# Mutating a nanobody against PhnP

The target is the phosphonate metabolism protein PhnP from Pseudomonadota.

Target sequence: MTTFTFLGTGSSSQVPVYNCDCPACQRARSDESWVRRPCSAMLENTHGKWLIDSGLMDLTTRFAPHELKGILQTHYHADHAQGLLHLRWGVGLKIPVYGPIDEVGFADLYKNSGILDFQPGFSPFDTQRFPDFSVMAIPLQHSKPTVGYLISTFAGENLAYLTDTCGLADDVMQFLSALPLKYAIVDCSYPPATQPRNHNDLTQALAILAQLSPEQGFLTHIDHRVDAYLMEYPEALPPDVYLAKDGMQLVL

Starting nanobody, numbered sequentially: EVQLVESGGGLVQPGGSLRLSCAASGFTISKYYMAWFRQAPGKEREFVAESPKPDITSYGASVVGRFTMSRDDSKNTVYLQMNSLRAEDTAVYYCAARGQTNHFPDYPYWGQGTLVTVSS

The predicted pose of the binder on its target:
């Protein structure tokens, strides 16, 4: 059995946003279940744990030694890689780090990698096999080289993790729409009809999910303005679409 | 007419395990978020877990990795498997239900609760 856990569901500013008094940020200060940490996730089975993005700053206390079997980067913006700045200085082990082809990476991590064992970058649609599941790198539309991950169990269950992106290219949409998706997870950083350049707004995210037609759809990479919008407009999400929260688990 | 009845509470030692059940009647849980909350003496009610579908769960930070929520929609029942119990887990545990709106955790339906005591 493979589980997928949302570890962080927020944008780079997180929720609550520093010094913000909007209803969403006030709610998150009074109710921890609405806190949104940097966007990240985890896969787990009987063989170990695999981290998707590394923006959480508590990685050294979150994972016991040897428990973390690998790291899958979507890209190297700070909010997706900053936790590696501490983790790299571990001792006595190596942790493989996968991600898109990106000659620059983040900070000096390539030059001073420590225990991080950076693997050759994924070309579009490259696959990597792990115990009981595989991933395929899905090219996404973002300001840095960025991939999403199609996660497939050997029993044939599929999860598409599609963040960070603004829309999907036509060939990506055609490819994913032809697959039976148990779950699709899409970047949603802005309220409806905002037309952002580097992330989806709610209108775009719902359109992507409708076209992919997963059994259940999920919105992540949530900005405080999206949370505030959904507090005001509770019926904005279709029945088969869920707003992700930190700590939510999906069984594959 | 709507009832949620918790069972399985009791006394358990630190590090031990306990399994709670919540039997629902008067409605079909398949169209509902089902949840577990707890309230320790002198404290406010705390979110423990919720699930809109058998394969989708969310956990409170204090229980993640130790507790597992499950549901059997065919038996109209939800469960909470509690492992690696600590003294801080001592509380009355409540089952709750709400309609499937994805943004507001207001739970109109509650059980009477079952007491869990973690003590050596």
């Amino acid at each position: 059995m493979t589980t997928f856990t949302f570890l962080g569901t927020g944008s780079s500013s997180q929720v609550p946003v520093y010094n913000c008094d909007c209803p969403a940020c006030q709610r998150a200060r009074s109710d921890e279940s609405w806190v949104r940490r940097p966007c990240s996730a985890m896969l787990e089975n009987t063989h170990g744990k695999w981290l998707i993005d590394s923006g959480l700053m508590d990685l050294t206390t979150r994972f016991a030694p040897h428990e973390l079997k690998g790291i899958l980067q979507t890209h190297y913006h700070a909010d997706h890689a900053q936790g590696l700045l501490h983790l790299r200085w571990g001792v006595g082990l190596k942790i493989p780090v996968y991600g898109p082809i990106d000659e620059v990476g983040f900070a000096d991590l390539y030059k001073n990698s420590g225990i991080l064992d950076f693997q050759p970058g994924f070309s579009p649609f490259d696959t990597q096999r792990f115990p009981d599941f595989s991933v395929m790198a899905i090219p996404l539309q973002h300001s840095k080289p960025t991939v999403g991950y199609l996660i497939s169990t050997f029993a044939g269950e599929n999860l598409a993790y599609l963040t960070d992106t603004c829309g999907l290219a036509d060939d990506v949409m055609q490819f994913l729409s032809a697959l039976p998706l148990k779950y699709a997870i899409v970047d949603c950083s802005y309220p409806p009809a905002t037309q952002p350049r580097n992330h989806n707004d709610l209108t775009q995210a719902l359109a992507i999910l409708a076209q992919l037609s997963p059994e259940q759809g999920f919105l992540t990479h949530i900005d405080h303005r999206v949370d505030a919008y959904l507090m005001e407009y509770p019926e904005a999400l279709p029945p088969d679409v869920y707003l992700a929260k930190d700590g939510m688990q999906l069984v594959l | 007419e709507v009832q949620l009845v918790e069972s399985g509470g009791g006394l358990v030692q630190p590090g031990g395990s306990l399994r709670l059940s919540c039997a629902a009647s008067g409605f079909t849980i398949s169209k509902y978020y089902m949840a577990w909350f707890r309230q320790a003496p002198g404290k406010e009610r705390e979110f423990v877990a919720e699930s809109p579908k058998p394969d989708i769960t969310s956990y409170g930070a204090s229980v993640v990795g130790r507790f597992t929520m499950s549901r059997d929609d065919s038996k109209n029942t939800v469960y909470l498997q509690m492992n690696s119990l600590r003294a801080e887990d001592t509380a009355v545990y409540y089952c709750a239900a709400r309609g499937q709106t994805n943004h507001f955790p207001d739970y109109p339906y509650w059980g009477q609760g079952t007491l869990v005591t973690v003590s050596s």

None of these binders was made or tested; all structures and binding effects are predictions.

## Trial 1: Proline 105 to aspartate

Mutating proline 105 to aspartate in the binder's CDR3 was predicted to leave binding about the same as in the starting design, the first reference. Proline only grazed the target's Trp34. Aspartate hydrogen-bonded to it but sat near the target's negatively charged Asp31, so attraction and repulsion may have cancelled.

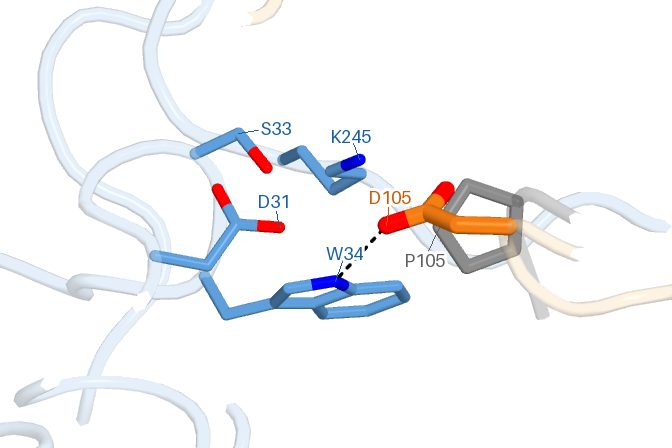
Proline 105 (gray) to aspartate (orange), with target Asp31, Ser33, Trp34 and Lys245 in blue. The close-ups each come from a single predicted structure, whose polar contacts are dashed; the description keeps to bonds found in a majority of the models.

## Trial 2: Proline 105 to glutamate

Checked in silico, proline 105 to glutamate looked like a wash. The longer side chain hydrogen-bonded to and rested against the target's Trp34, and formed a salt bridge with its Lys245. It too lay near the target's Asp31, which may have offset those gains.

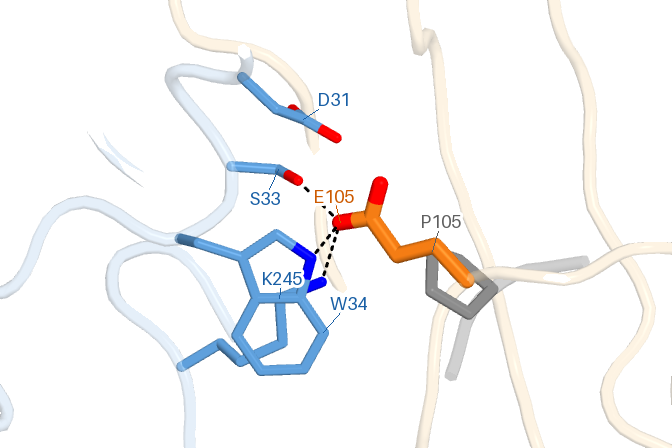
Proline 105 to glutamate, with target Asp31, Ser33, Trp34 and Lys245.

## Trial 3: Glutamate 50 to isoleucine

Changing glutamate 50 to isoleucine in CDR2 was expected to make a far weaker binder. Glutamate had only brushed the target's Lys245, yet the mutant could not be placed reliably on the target. Losing a negative charge near that lysine may have mattered, though so faint a contact hardly explains the size of the drop.

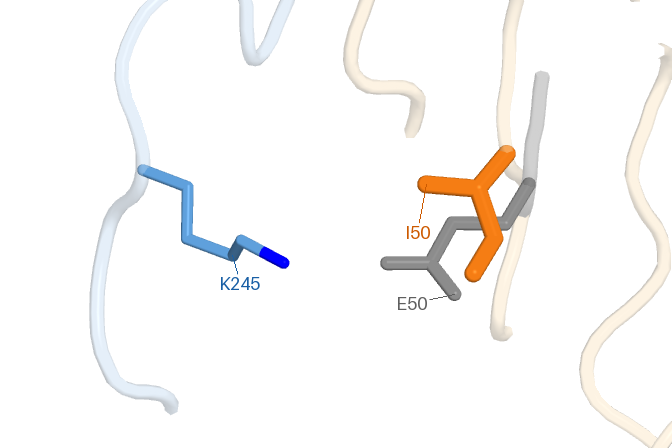
Glutamate 50 to isoleucine, with target Lys245.

## Trial 4: Phenylalanine 104 to alanine

Phenylalanine 104 to alanine, in CDR3, strengthened predicted binding and gave a new reference. Neither residue touched the target consistently, so the contacts do not explain the gain. Removing the bulky ring may have let the loop settle more easily.

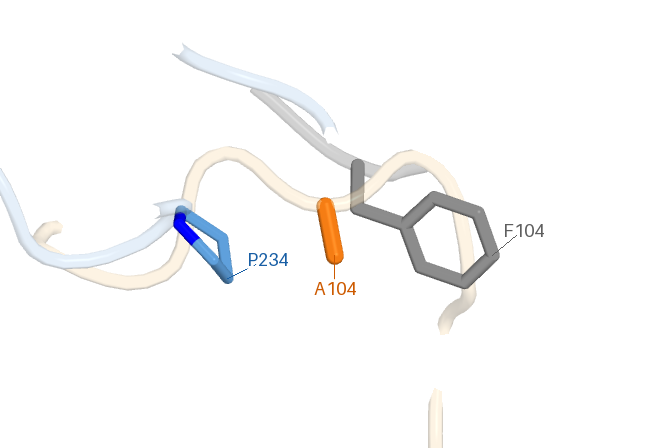
Phenylalanine 104 to alanine, with target Pro234.

## Trial 5: Aspartate 55 to asparagine

The aspartate 55 to asparagine variant, in CDR2, matched the reference in computed binding. Aspartate formed a salt bridge with the target's Lys182, lay against its Val251 and shared a backbone hydrogen bond with that valine. Asparagine kept only the backbone bond but added hydrogen bonds to the target's Tyr183 and Gln216, suggesting that the charge was replaceable.

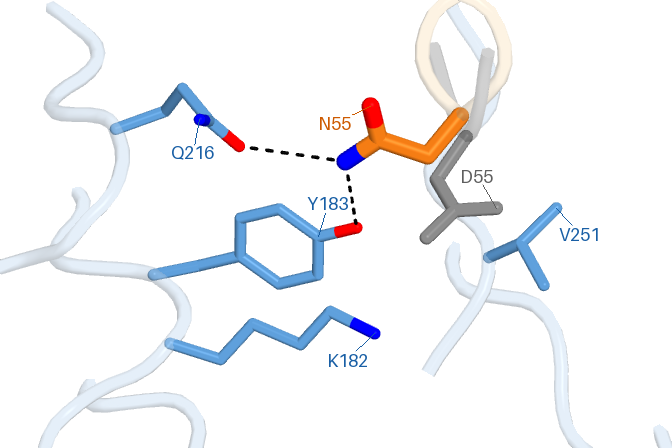
Aspartate 55 to asparagine, with target Lys182, Tyr183, Gln216 and Val251.

## Trial 6: Serine 58 to tryptophan

Serine 58 to tryptophan, in CDR2, was predicted to give a poorer binder. Serine nestled against the target's Met248, while tryptophan also pressed on its Lys245. A salt bridge that the binder's Glu50 made with that lysine in the reference disappeared, perhaps crowded out by the large ring.

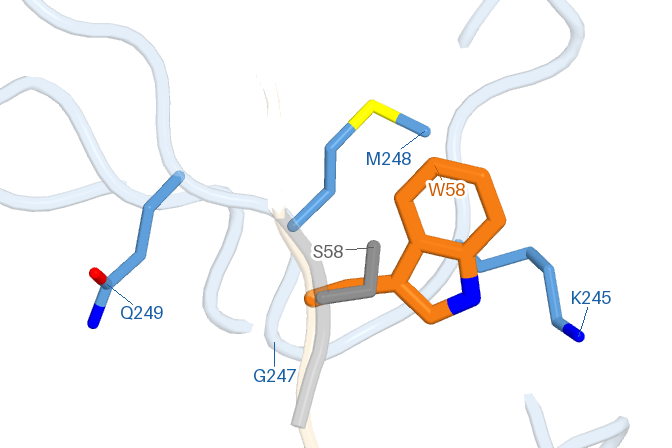
Serine 58 to tryptophan, with target Lys245, Gly247, Met248 and Gln249.

## Trial 7: Threonine 57 to serine

In silico, threonine 57 to serine, also in CDR2, made no clear difference. Both residues hydrogen-bonded to the target's Gln249 backbone to backbone, an interaction that does not need threonine's methyl group.

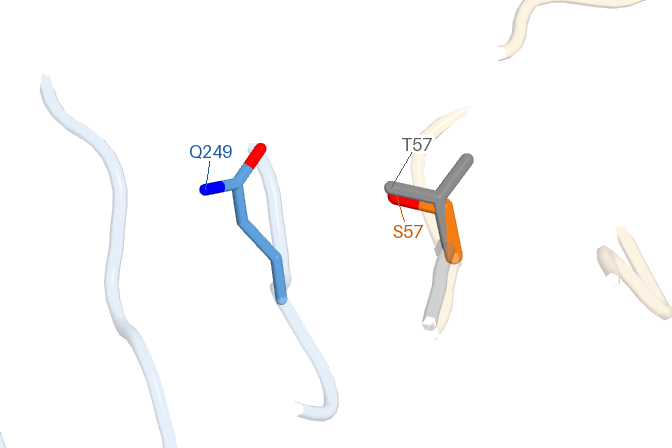
Threonine 57 to serine, with target Gln249.

## Trial 8: Aspartate 55 to threonine

Changing aspartate 55 to threonine was expected to give an equally good binder. Threonine kept the backbone bond and packing with the target's Val251, and traded the Lys182 salt bridge for a hydrogen bond to the target's Tyr183. The binder's Tyr59 also lost contact with the target's Gln249, without evident net cost.

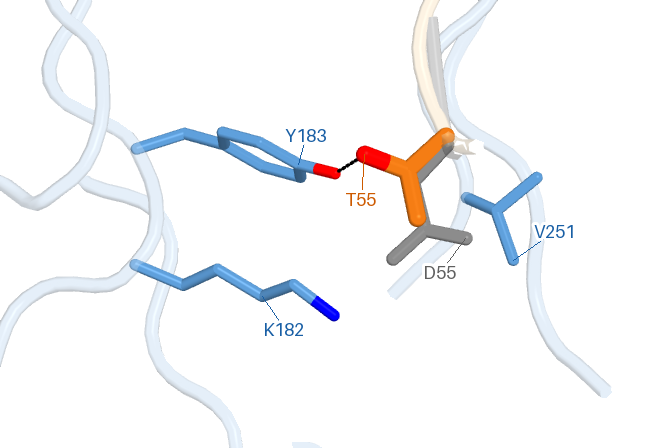
Aspartate 55 to threonine, with target Lys182, Tyr183 and Val251.

## Trial 9: Threonine 57 to leucine

Threonine 57 to leucine left predicted binding essentially as it was. The backbone bond to the target's Gln249 persisted, and the larger, hydrophobic side chain found no new partner.

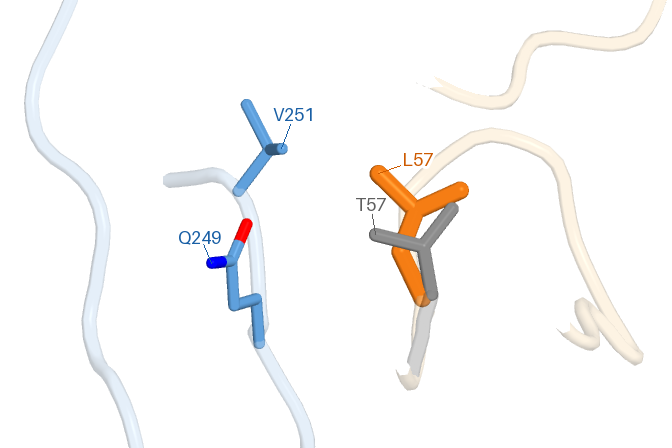
Threonine 57 to leucine, with target Gln249 and Val251.

## Trial 10: Threonine 57 to methionine

The threonine 57 to methionine variant was indistinguishable from the reference in modelled binding. Even this long, flexible residue offered only the same backbone bond to the target's Gln249. The position appeared to work through its main chain.

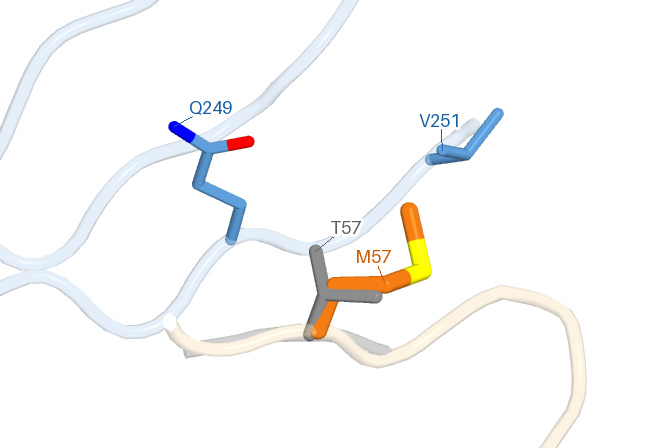
Threonine 57 to methionine, with target Gln249 and Val251.

## Trial 11: Aspartate 55 to tyrosine

Against the reference, aspartate 55 to tyrosine was predicted to make a poorer binder. Tyrosine preserved the contacts with the target's Val251 but lost the salt bridge to its Lys182. Unlike asparagine and threonine, it gained no hydrogen bond, and its ring may have been too large for this polar spot.

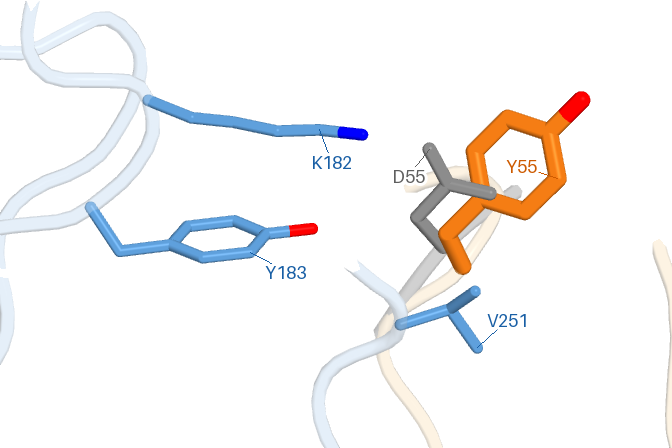
Aspartate 55 to tyrosine, with target Lys182, Tyr183 and Val251.

## Trial 12: Serine 58 to threonine

Checked in silico, serine 58 to threonine looked like an upgrade, and it became the reference. Threonine kept the contact with the target's Met248 and also reached its Gly247. Elsewhere, the binder's Gln100 gained a hydrogen bond to the target's Tyr242, while the binder's Lys53 lost a salt bridge to the target's Asp240. An extra methyl group plausibly filled space that tryptophan had overfilled.

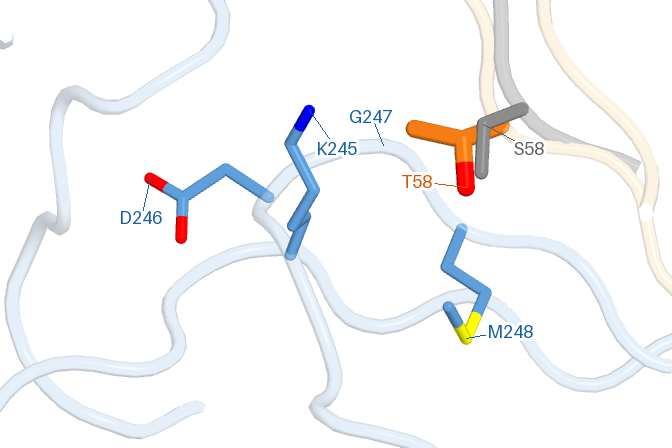
Serine 58 to threonine, with target Lys245, Asp246, Gly247 and Met248.

## Trial 13: Aspartate 55 to threonine

On the new reference, aspartate 55 to threonine was expected to leave binding about equal. Contacts with the target's Val251 survived, but the Lys182 salt bridge went unreplaced, and the binder's Gln100 lost its bond to the target's Tyr242. Because threonine was tolerated without a substitute bond, bulk seems the likelier explanation for tyrosine's result.

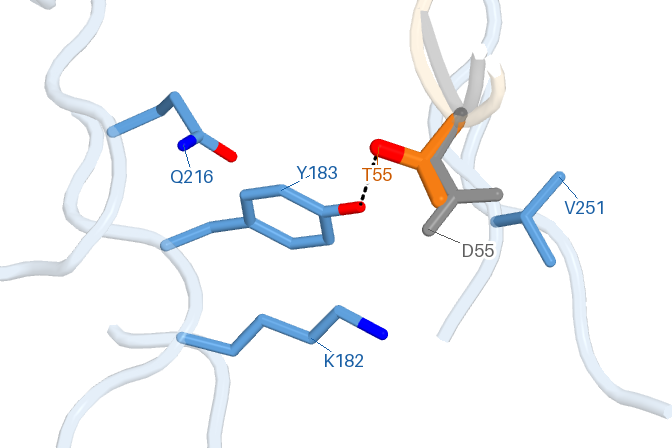
Aspartate 55 to threonine, with target Lys182, Tyr183, Gln216 and Val251.

## Trial 14: Asparagine 102 to aspartate

Asparagine 102 to aspartate, in CDR3, weakened predicted binding. Asparagine lightly touched the target's Pro234 and Glu235, whereas aspartate skimmed only Pro234, possibly repelled by the glutamate. The binder's framework Phe47 also parted from the target's Ser33, and its Gln100 from the target's Tyr242.

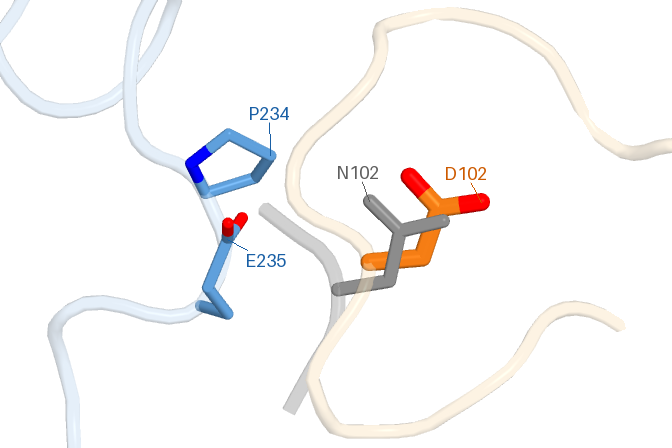
Asparagine 102 to aspartate, with target Pro234 and Glu235.

## Trial 15: Isoleucine 56 to valine and threonine 57 to leucine

The CDR2 variant combining isoleucine 56 to valine with threonine 57 to leucine was inferior in computed binding. Isoleucine lay against the target's Gln216, Phe218, Tyr242, Met248 and Leu250, and the shorter valine no longer reached Gln216 or Tyr242. Leucine kept the backbone bond to the target's Gln249.

The binder's Lys53 regained its salt bridge to the target's Asp240, but its Phe47 and Glu50 lost their contacts with the target's Ser33 and Lys245. Since leucine alone had been neutral on an earlier reference, underfilling this largely hydrophobic patch was the likelier cause, although valine was never tried alone.

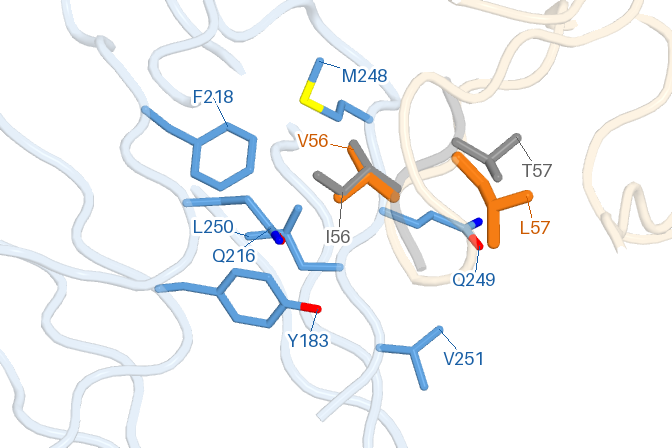
Isoleucine 56 to valine and threonine 57 to leucine, with target Gln216, Phe218, Met248, Gln249 and Leu250.

## Trial 16: Histidine 103 to arginine and proline 105 to aspartate

Together, histidine 103 to arginine and proline 105 to aspartate, both in CDR3, were predicted to give a better binder, which became the reference. Histidine had shared a backbone bond with the target's Pro234 and leaned on it and Leu237. Arginine lay against the target's Met231 and Pro234 and hydrogen-bonded to the Met231 backbone, though it approached the target's positively charged Arg27. Where proline had only grazed Arg27, aspartate formed a salt bridge with it and packed against both it and the target's Trp34.

The binder's Ala104 now also touched Trp34, and its Lys53 paired with the target's Asp240, while its Gln100 lost the bond to the target's Tyr242. Aspartate may have eased the repulsion between the arginines. It had been neutral alone in the starting design, and arginine was never tried alone, so the credit belongs to the pair.

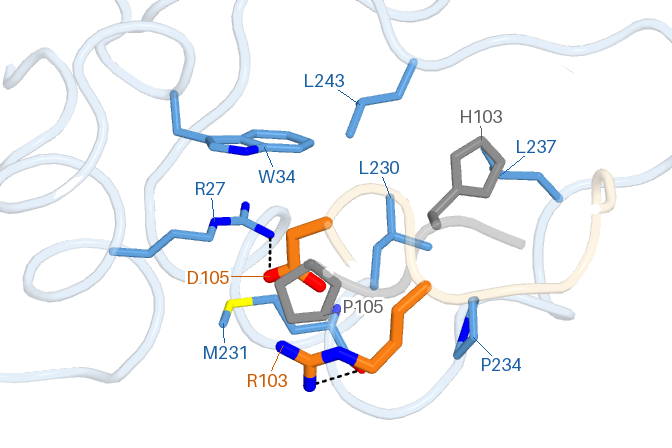
Histidine 103 to arginine and proline 105 to aspartate, with target Arg27, Trp34, Met231, Pro234 and Leu237.

## Trial 17: Aspartate 105 to tryptophan

In silico, aspartate 105 to tryptophan looked like a large downgrade. Tryptophan rested against the target's Arg27 and Met231 but gave up the Arg27 salt bridge and the Trp34 contact. The binder's Arg103 moved away from Arg27 and lost its packing against Met231. Both the lost charge and the added bulk may have disrupted the loop's fit.

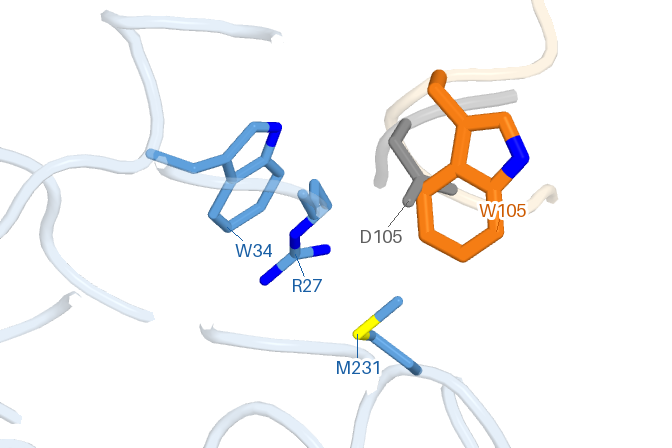
Aspartate 105 to tryptophan, with target Arg27, Trp34 and Met231.

## The final design and what the target favors

The best design came from trial 16 and carried serine 58 to threonine, histidine 103 to arginine, phenylalanine 104 to alanine and proline 105 to aspartate. It was predicted to bind far better than the starting design, with a confidently modelled interface.

Final sequence: EVQLVESGGGLVQPGGSLRLSCAASGFTISKYYMAWFRQAPGKEREFVAESPKPDITTYGASVVGRFTMSRDDSKNTVYLQMNSLRAEDTAVYYCAARGQTNRADDYPYWGQGTLVTVSS

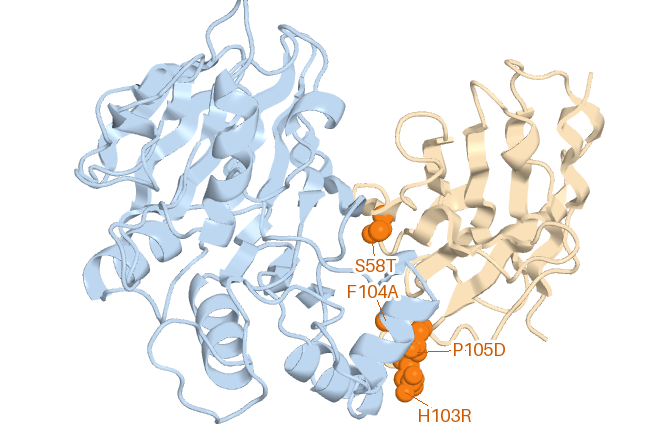
The final complex, with the target pale blue, the binder pale orange and the mutated side chains as orange spheres.

The predictions favor a CDR2 that runs along the target's strand, with backbone bonds from binder positions 55, 57 and 59 to the target's Val251, Gln249 and Gly247. Position 56 appears to need isoleucine's hydrophobic reach across the target's Phe218, Tyr242, Met248 and Leu250. Position 55 suits a small polar residue, 57 is permissive, and 58 prefers threonine. Glutamate is favored at binder position 50, opposite the target's Lys245.

In CDR3, the predictions favor alanine at 104 and the combination of arginine 103 with aspartate 105, against the target's Arg27, Trp34, Met231 and Pro234. They argue against large aromatic residues at binder positions 55, 58, 104 and 105, isoleucine at 50, a negative charge at 102 and, probably, a shorter side chain at 56.